Side-chain preferences of an antibody Fv modelled against a GIY-YIG domain

Target, a GIY-YIG domain-containing protein (possibly a single domain of it): MEEFVVYILYSEKFNKNYTGFTSNLIERFKSHNRLEAKGYTLKFRPWKVIHLEFFNSKSEAMKREKYLKTGIGREFIKDLIQKL

Starting antibody Fv: VH: EVQLVESGPALVKPTQTLTLTCSFSGFSLSTPSYFISWIRQPPGKALEWLALIGNLVGRKYITYSSSLKTRLTISKDTSKSQVVLTMTNMDPVDTATYYCARVELYFGDDFFTIDLWGRGTLVTVSS VL: QPVLTQPPSASGTPGQRVTISCSGSSSNIGRNGVSWYQQVPGTAPKLLIYGNSNRPSGVPDRFSGSKSATSASLAISGLQSEDEADYYCAAWDNSLSPSWVFGGGTKLTVL

Backbone model:
């Protein structure tokens, strides 16, 4: 059974955030494998993980990721960062 | 303000079990990037890592120094903001200052950083 | 035996630049970010550098870090008397059970 994880990253150094999803986050963290970083995520390193949500289906994870990239979703993320 | 405070006995006899408590405030282990580690330093000697506990991808994650693994147990109580380390069969060579520390996990390069140290507590093992 | 190798001592005069080396292997420094800690005698360590070269807030920019292959270096420019301390490098090591490894420490003397 595959697990899908929606994650939110925060770069304290640059005050940037990023939302993504993966089916491989657990394996990468447990084995210390790097998650692939390209463009935006490479530019604003380092990143810390501030939020995780788990899904049993890819479509549900993608729907949640899309929501988090909306205006309402951005307010949710802003609230998470303020609590740091 | 973010703080970590170590508590436990200052003196332990050989063969006894040491129990140390880290009480922390100003952050929570429910934040996915934060972990707690124990590190010790024998008088006049280098730092030695003991154990790490936190939540990796929503699941409890624990790892121990391989040389001390059979003697160590680490546990957490997130609601009380406490982490407990036990170390069995203490010996005079285990005399050290024991530090509790906050660790951040950074994404992309898979690296842990100890970003905040407690003041430490000296534990002397003597008959 | 510490897994990471540092010179046991280093020295310099005020205003000079001093570097402290840290040698490791492909399973630690070669794969993972390096952090550096300053420990003034009688106190707890303090983070100076993380992720090879990043300074946390409050650390002066005269402290800098770098990494090449399996070695790392801490540089202190404009050396000051308060820089007299022990310095430790650290990194994760993937060769055994995941573990944190430290250098043996370098005692820096300001002459």
């Amino acid at each position: 059974m595959e697990e899908f994880v929606v994650y939110i990253l925060y770069s304290e150094k640059f005050n940037k955030n990023y939302t993504g999803f993966t089916s491989n986050l657990i394996e990468r963290f447990k084995s210390h494998n790097r998650l692939e970083a390209k463009g935006y995520t490479l530019k604003f390193r380092p990143w810390k993980v501030i939020h995780l949500e788990f899904f049993n289906s890819k479509s549900e994870a993608m729907k949640r990721e899309k929501y988090l990239k909306t205006g309402i979703g951005r307010e949710f993320i802003k609230d998470l960062i303020q609590k740091l | 303000e973010v703080q970590l405070v170590e508590s436990g006995p200052a003196l332990v006899k050989p063969t006894q079990t040491l129990t140390l408590t880290c009480s922390f405030s100003g952050f929570s282990l429910s934040t996915p990037s934060y972990f707690i580690s124990w590190i010790r330093q024998p008088p006049g000697k280098a730092l030695e890592w003991l154990a790490l506990i936190g939540n990796l991808v929503g699941r409890k994650y624990i790892t121990y120094s391989s040389s001390l693994k059979t003697r160590l147990t680490i546990s957490k109580d997130t609601s009380k903001s406490q982490v407990v380390l036990t170390m069995t069969n203490m010996d005079p060579v285990d005399t050290a200052t024991y530090y509790c520390a906050r660790v951040e996990l950074y994404f992309g390069d898979d690296f842990f950083t100890i970003d905040l140290w407690g003041r430490g507590t000296l534990v002397t093992v003597s008959s | 035996q510490p897994v990471l190798t540092q010179p046991p001592s280093a020295s310099g005069t005020p205003g000079q630049r001093v570097t402290i080396s840290c040698s490791g292997s492909s399973s630690n420094i070669g794969r993972n970010g390096v952090s550096w800690y300053q420990q003034v005698p009688g106190t707890a360590p303090k983070l100076l550098i993380y992720g090879n070269s990043n300074r946390p807030s409050g650390v002066p920019d005269r402290f800098s870090g770098s990494k090449s292959a399996t070695s790392a270096s801490l540089a202190i420019s404009g050396l000051q008397s308060e820089d007299e301390a022990d310095y430790y490098c650290a990194a994760w090591d993937n060769s055994l059970s995941p573990s944190w490894v430290f250098g043996g420490g370098t005692k820096l003397t300001v002459l």

The site considered here includes Leu25, Ile26 and Phe29 on a helix, a strand from Trp47 to Phe54, and loop residues such as Glu12, Asn33, Leu35 and Arg45. Antibody residues are marked VH or VL, and all others belong to the target. Numbering is sequential along each chain. Structures and binding outcomes alike are computed, and none has been measured. The starting Fv, which has no reliable modelled pose, is the first lead.

In the mutant combining VH Gly58 to Trp with VH Phe107 to Tyr, the predicted interaction is essentially unchanged. Neither it nor its parent settles on the target, so there are no contacts to compare, and the starting Fv remains the current lead.

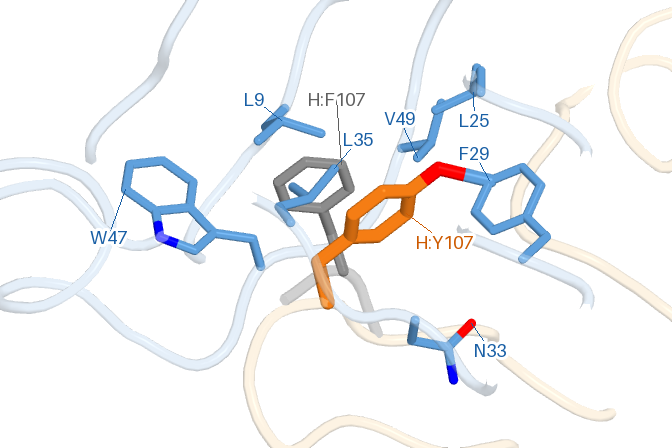
VH Phe107 to Tyr near target Phe29, Leu35, Trp47 and Val49, with the old side chain in gray, the new in orange and the target in blue. The close-ups each come from a single predicted structure, whose polar contacts are dashed; some don't hold up in repeat predictions, and the text doesn't count them.

Relative to the current lead, VH Ser33 to Lys with VH Asp109 to Thr weakens the predicted association. Both make the heavy-chain loops more positive, but without a dependable pose the cause is unknown. Neither is kept.

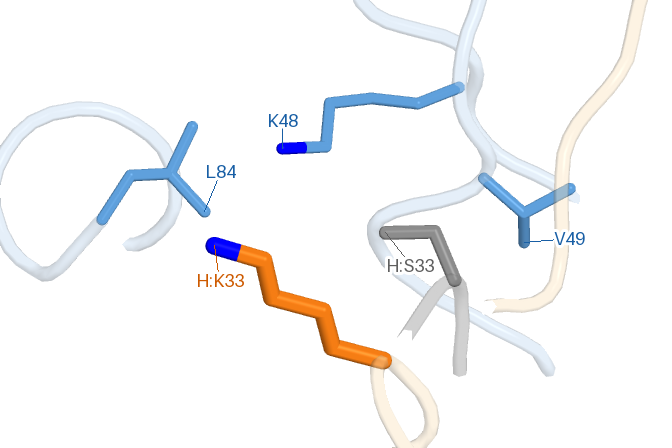
VH Ser33 to Lys, with target Lys48, Val49 and Leu84.

Engineered into the current lead, VH Phe107 to Tyr and VH Gly108 to Pro are predicted to tighten binding. A defined pose emerges: VH Tyr107 rests against Phe29 and Trp47 and forms a backbone hydrogen bond with Trp47, while VH Pro108 contacts Ala37 and Arg45. Replacing flexible glycine with proline may hold CDR-H3 in a suitable shape. The tyrosine brought no gain alongside VH Trp58, which hints at a role for proline without isolating it. Both are carried forward.

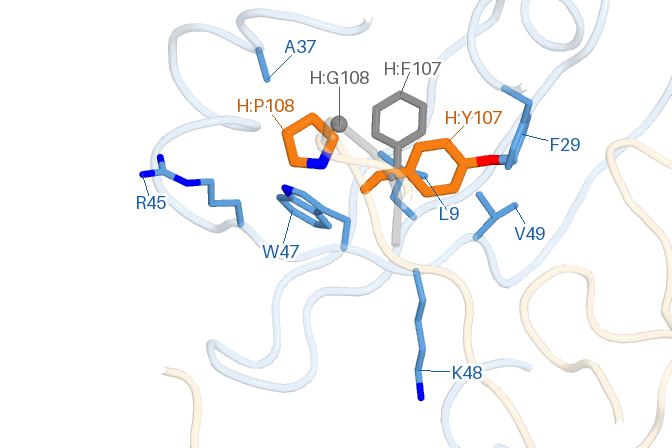
VH Phe107 to Tyr and VH Gly108 to Pro, with target Phe29, Ala37, Arg45 and Trp47.

Against the current lead, the mutant with VH Pro32 to Trp and VH Pro108 to Glu loses heavily on predicted affinity. VH Pro32 lay along the strand from Val49 to Leu52, and VH Pro108 against Ala37 and Arg45; the mutant has no reliable pose. Added bulk, added charge or looser loops could each be responsible, and both prolines stay.

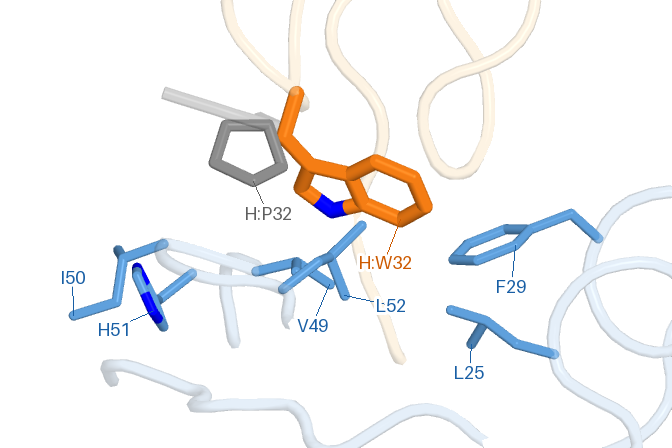
VH Pro32 to Trp, with target Val49, Ile50, His51 and Leu52.

On this prediction, VH Val57 to Leu with VH Asp110 to Thr would make binding stronger. VH Val57 touched Leu25, Ile26, Phe29 and Phe54, and leucine stays on this hydrophobic surface at Leu25 and Leu52. VH residue 110 remains marginal, moving from Arg28 and Phe29 toward Pro46. VH Arg59 gains contact with Ile26, although VH Pro32 leaves His51 and VH Ser33 loses its hydrogen bonds to Val49. These mixed changes do not clearly explain the gain. The mutant becomes the current lead.

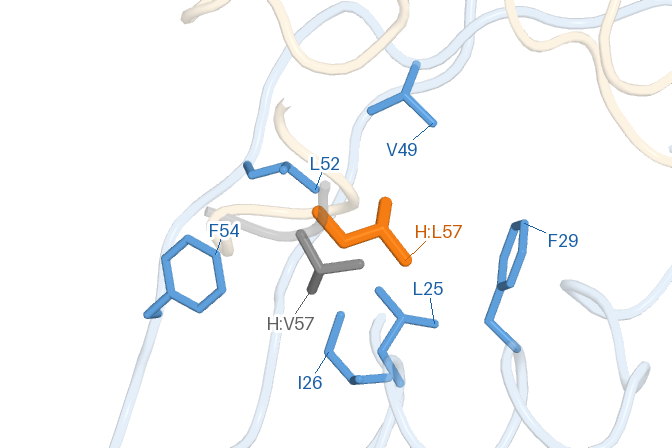
VH Val57 to Leu, with target Leu25, Ile26, Phe29, Leu52 and Phe54.

In the mutant carrying VH Tyr107 to Phe and VH Pro108 to Leu, the modelled interaction is weakened. Phenylalanine keeps Phe29, Leu35 and the backbone bond to Trp47, trading contact with Val49 for Leu9 and Trp47. Leucine still reaches Ala37 and Arg45 and adds Leu35, but lacks the proline's backbone hydrogen bond to Arg34. Packing grows elsewhere too, so loop geometry may matter more than added contact. The pair is discarded.

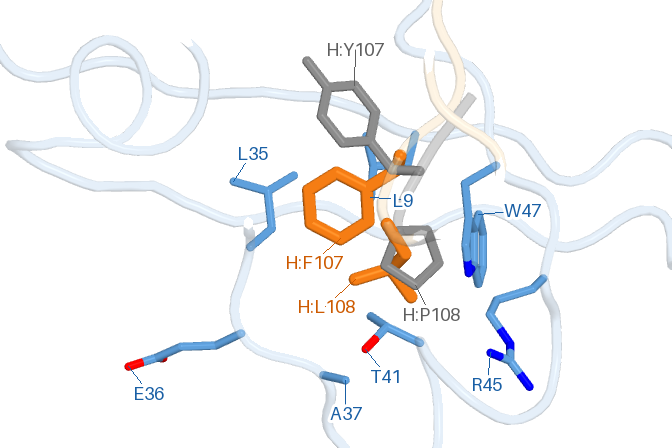
VH Tyr107 to Phe and VH Pro108 to Leu, with target Leu9, Leu35, Ala37, Arg45 and Trp47.

Relative to the current lead, VH Leu105 to Val strengthens the computed association. Leucine lay against Phe29, whereas valine only grazes Trp47 and Lys48, so the benefit is probably indirect. VH Tyr106 gains a hydrogen bond to Glu12, VH Glu104 meets Lys48 and VH Pro32 returns to His51, although VH Asp109 loses its salt bridge with Arg45. The shorter, β-branched side chain may let the loop sit better, and it is retained.

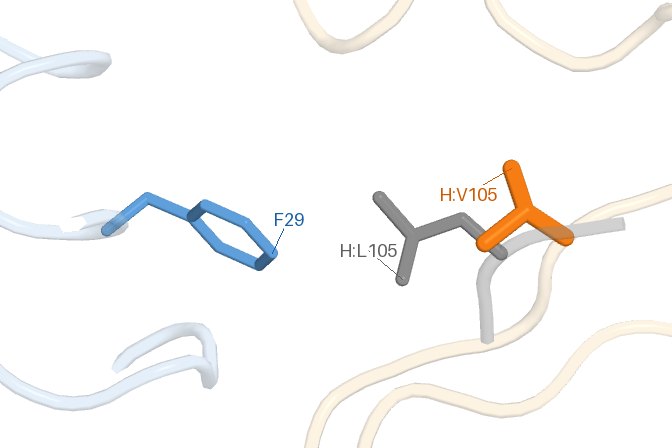
VH Leu105 to Val, with target Phe29.

Engineered into the current lead, VH Tyr107 to Leu is expected to loosen binding sharply. Tyrosine sat against Phe29, Leu35 and Val49 with its backbone bonded to Trp47, and leucine yields no dependable pose. Hydrophobicity alone seems insufficient where a flat ring fitted, and tyrosine stays.

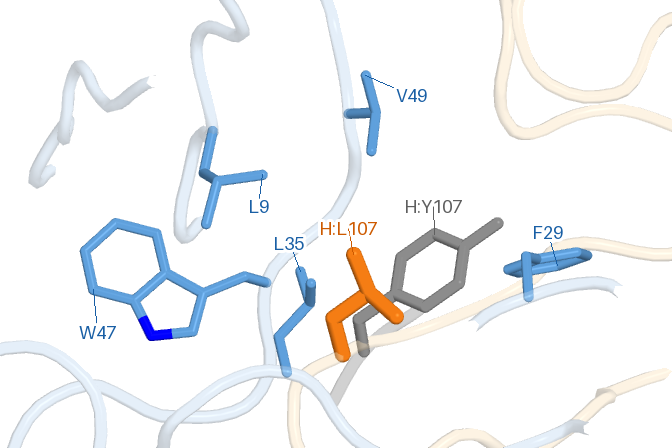
VH Tyr107 to Leu, with target Phe29, Leu35, Trp47 and Val49.

Against the current lead, the mutant with VH Glu104 to Asp and VH Tyr107 to Glu falls far behind in predicted affinity. VH Glu104 formed a salt bridge with Lys48 while lying near the like-charged Glu12, and aspartate shortens its reach. A carboxylate also replaces the ring among Phe29, Leu35 and Val49, plausibly the greater cost, though the two effects are not separated. The pose becomes uncertain and neither is adopted.

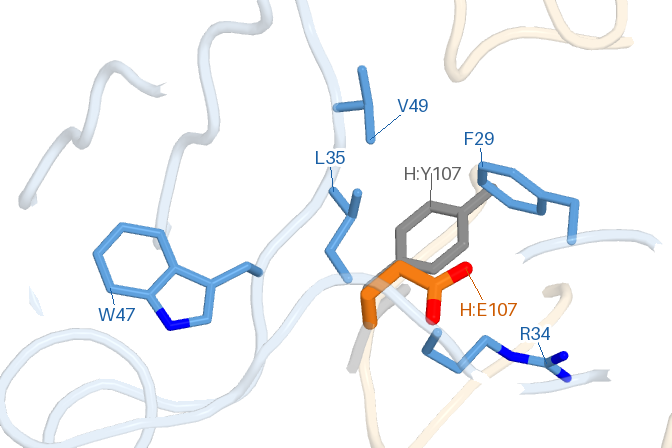
VH Tyr107 to Glu, with target Phe29, Leu35, Trp47 and Val49.

On this prediction, VH Tyr107 to Trp would make binding much weaker. Despite being aromatic, tryptophan gives no reliable pose, suggesting that the space beside Phe29, Leu35 and Val49 suits a single six-membered ring better than a fused one. The current lead stands.

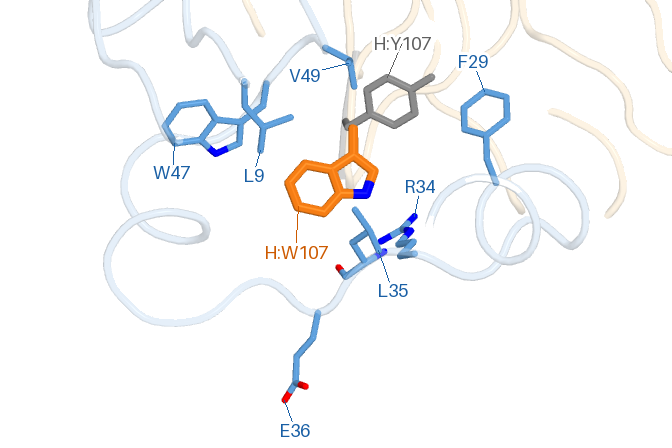
VH Tyr107 to Trp, with target Phe29, Leu35, Trp47 and Val49.

In the mutant with VH Leu57 to Gly and VH Pro108 to Asn, the predicted interaction is greatly weakened. Glycine removes the side chain that covered Leu25, Ile26 and Phe29. Asparagine replaces a rigid ring that contacted Leu35, Ala37 and Arg45 and whose backbone bonded to Leu35. Either could account for the loss of a defined pose, and both are rejected.

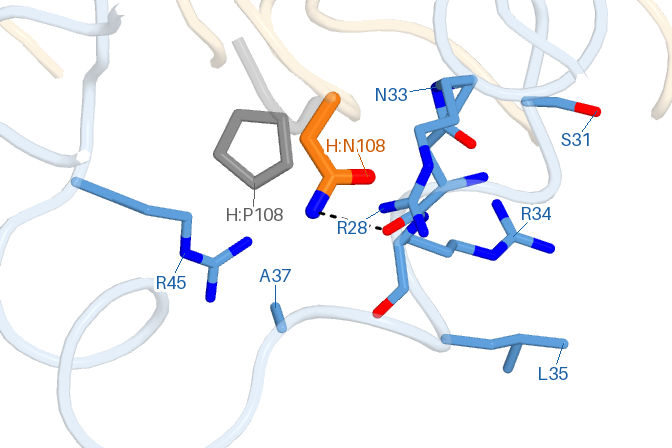
VH Pro108 to Asn, with target Arg34, Leu35, Ala37 and Arg45.

Relative to the current lead, VH Glu104 to Thr strengthens the predicted association. Threonine still lies against Lys48, giving up the salt bridge but also the close approach of negative charge to Glu12. VH Tyr34 now packs against Lys48 and hydrogen-bonds to it, and VH Ser33 bonds again to the Val49 backbone. Relief of repulsion and these neighbouring contacts appear to outweigh the ion pair. The substitution is carried forward.

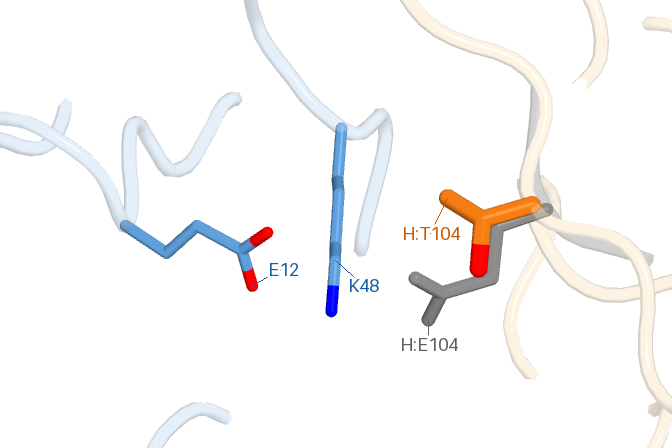
VH Glu104 to Thr, with target Glu12 and Lys48.

Engineered into the current lead, VH Thr104 to Leu and VH Tyr107 to His loosen modelled binding severely. Leucine brings nonpolar bulk where threonine met Lys48, and histidine offers a smaller, more polar ring to Phe29, Leu35 and Val49. No pose is reliable, the blame cannot be divided, and neither is kept.

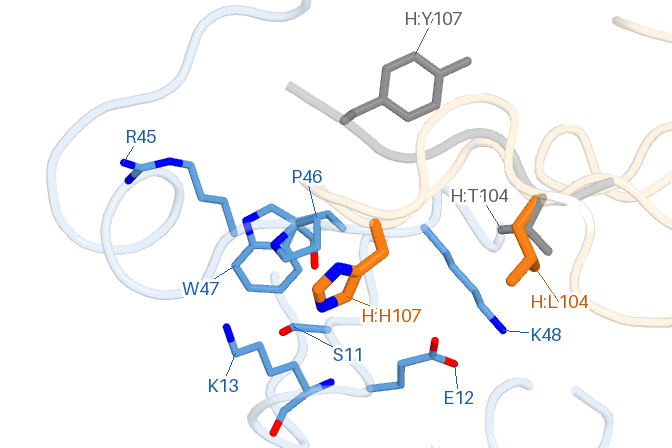
VH Tyr107 to His and VH Thr104 to Leu, laid onto the earlier design's pose, with target Glu12, Trp47 and Lys48.

Against the current lead, the mutant with VH Tyr107 to Arg and VL Tyr50 to Ile loses by a wide margin on predicted affinity. Arginine brings charge to the ring's nonpolar surroundings, while isoleucine cannot make the framework tyrosine's hydrogen bond to Glu12. Both may contribute to the failure to find a settled pose, and both tyrosines remain.

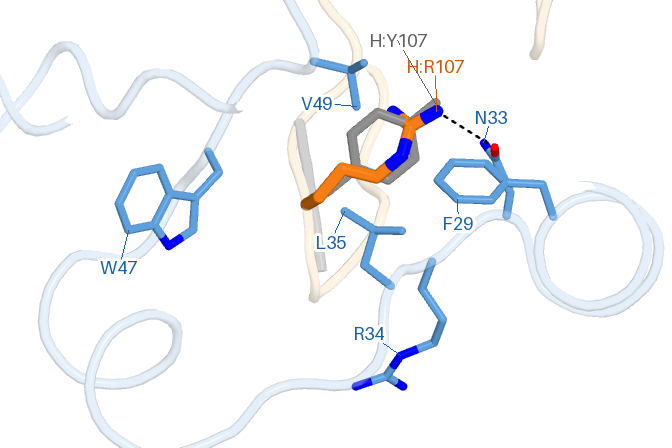
VH Tyr107 to Arg, with target Phe29, Leu35, Trp47 and Val49.

On this prediction, VH Pro108 to Leu by itself would make binding far weaker. Leucine shifts to Leu9 and Trp47, abandoning Leu35, Ala37, Arg45 and the backbone bond to Leu35. VH Tyr107 also loses Leu35, VH Thr110 loses Phe29 and VH Arg59 loses Ile26. A regained salt bridge between VH Asp109 and Arg45 does not compensate. Proline apparently positions its neighbours as well as itself, and it is retained.

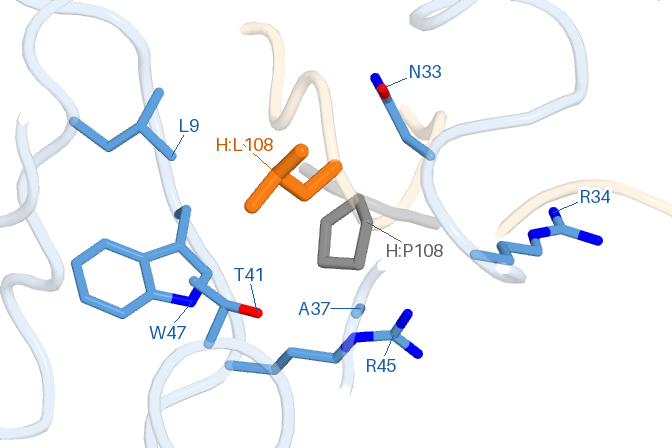
VH Pro108 to Leu, with target Leu9, Ala37, Arg45 and Trp47.

In the mutant combining VL Asn94 to Asp with VL Trp100 to Tyr, the computed interaction is strengthened. VL Asn94 only brushed Asn33, whereas aspartate, a good acceptor, hydrogen-bonds to it. VL residue 100 makes no persistent target contact in either form. The new bond is a plausible explanation, but an indirect effect of the tyrosine cannot be excluded. Both enter the current lead.

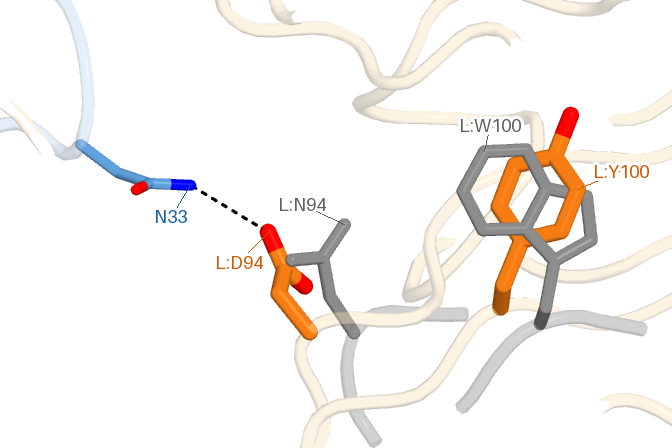
VL Asn94 to Asp and VL Trp100 to Tyr, with target Asn33.

Relative to the current lead, VH Tyr107 to Lys with VL Asn54 to Gly greatly weakens the predicted association. A flexible, charged chain replaces the ring beside Phe29, Leu35 and Val49, and glycine removes the side chain of a residue that hydrogen-bonded to Lys13. No dependable pose remains to distinguish the two effects, and the pair is discarded.

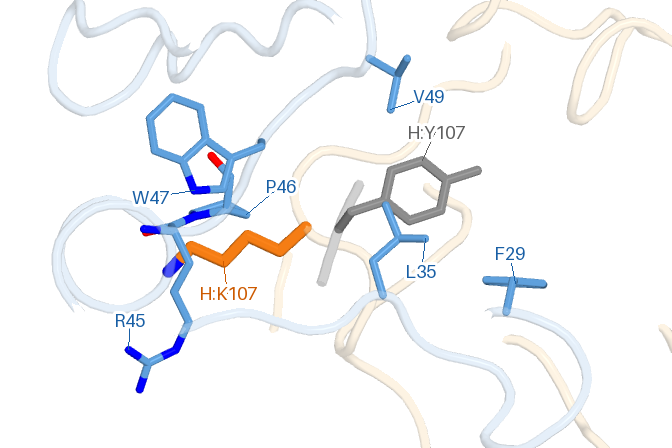
VH Tyr107 to Lys, laid onto the earlier design's pose, with target Phe29, Leu35, Trp47 and Val49.

The best design overall carries VH Leu57, Thr104, Val105, Tyr107, Pro108 and Thr110, together with VL Asp94 and Tyr100. It has a confidently modelled interface and is predicted to bind far better than the starting Fv.

Final Fv: VH: EVQLVESGPALVKPTQTLTLTCSFSGFSLSTPSYFISWIRQPPGKALEWLALIGNLLGRKYITYSSSLKTRLTISKDTSKSQVVLTMTNMDPVDTATYYCARVTVYYPDTFFTIDLWGRGTLVTVSS VL: QPVLTQPPSASGTPGQRVTISCSGSSSNIGRNGVSWYQQVPGTAPKLLIYGNSNRPSGVPDRFSGSKSATSASLAISGLQSEDEADYYCAAWDDSLSPSYVFGGGTKLTVL

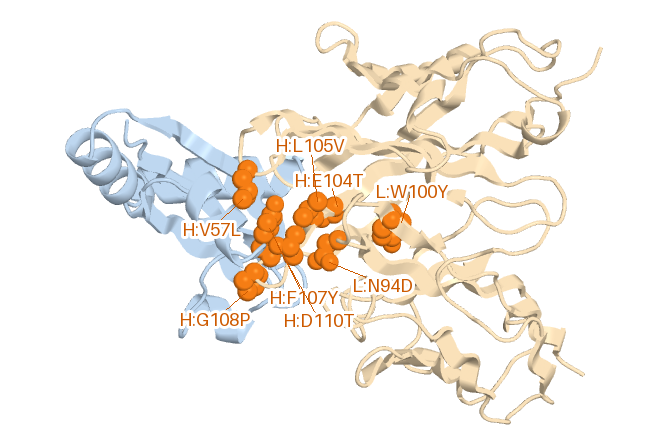
The final complex, with the target in pale blue, the Fv in pale orange and side chains that differ from the start as orange spheres.

The predictions favor an interface centred on CDR-H3. VH position 107 calls for a six-membered aromatic ring, with tyrosine the best supported, against Phe29, Leu35 and Val49, and a backbone hydrogen bond to Trp47. VH position 108 favors proline against Leu35, Ala37 and Arg45. Nearby, small, uncharged, β-branched residues are preferred: VH Thr104 near Lys48 and Glu12, and VH Val105.

Other contacts in the final model were tested only in combination or not at all. VH Pro32, Ser33 and Tyr34 follow the strand from Lys48 to Leu52, and VH Leu57 covers the hydrophobic helix face. At the rim, VH Tyr106 and VL Tyr50 hydrogen-bond to Glu12, VL Asn54 to Lys13 and VL Asp94 to Asn33, while VH Arg59 pairs with Glu3 and VH Asp109 with Arg34.

The predictions argue against leucine or tryptophan at VH 107, leucine at VH 108 and glutamate at VH 104, close to Glu12. Charged residues or histidine at VH 107, and polar replacements for VH Pro108, also appear unfavorable, though each came with a second substitution. Here, preserving the shape and fit of the loop seems to count for more than adding a salt bridge or extra packing.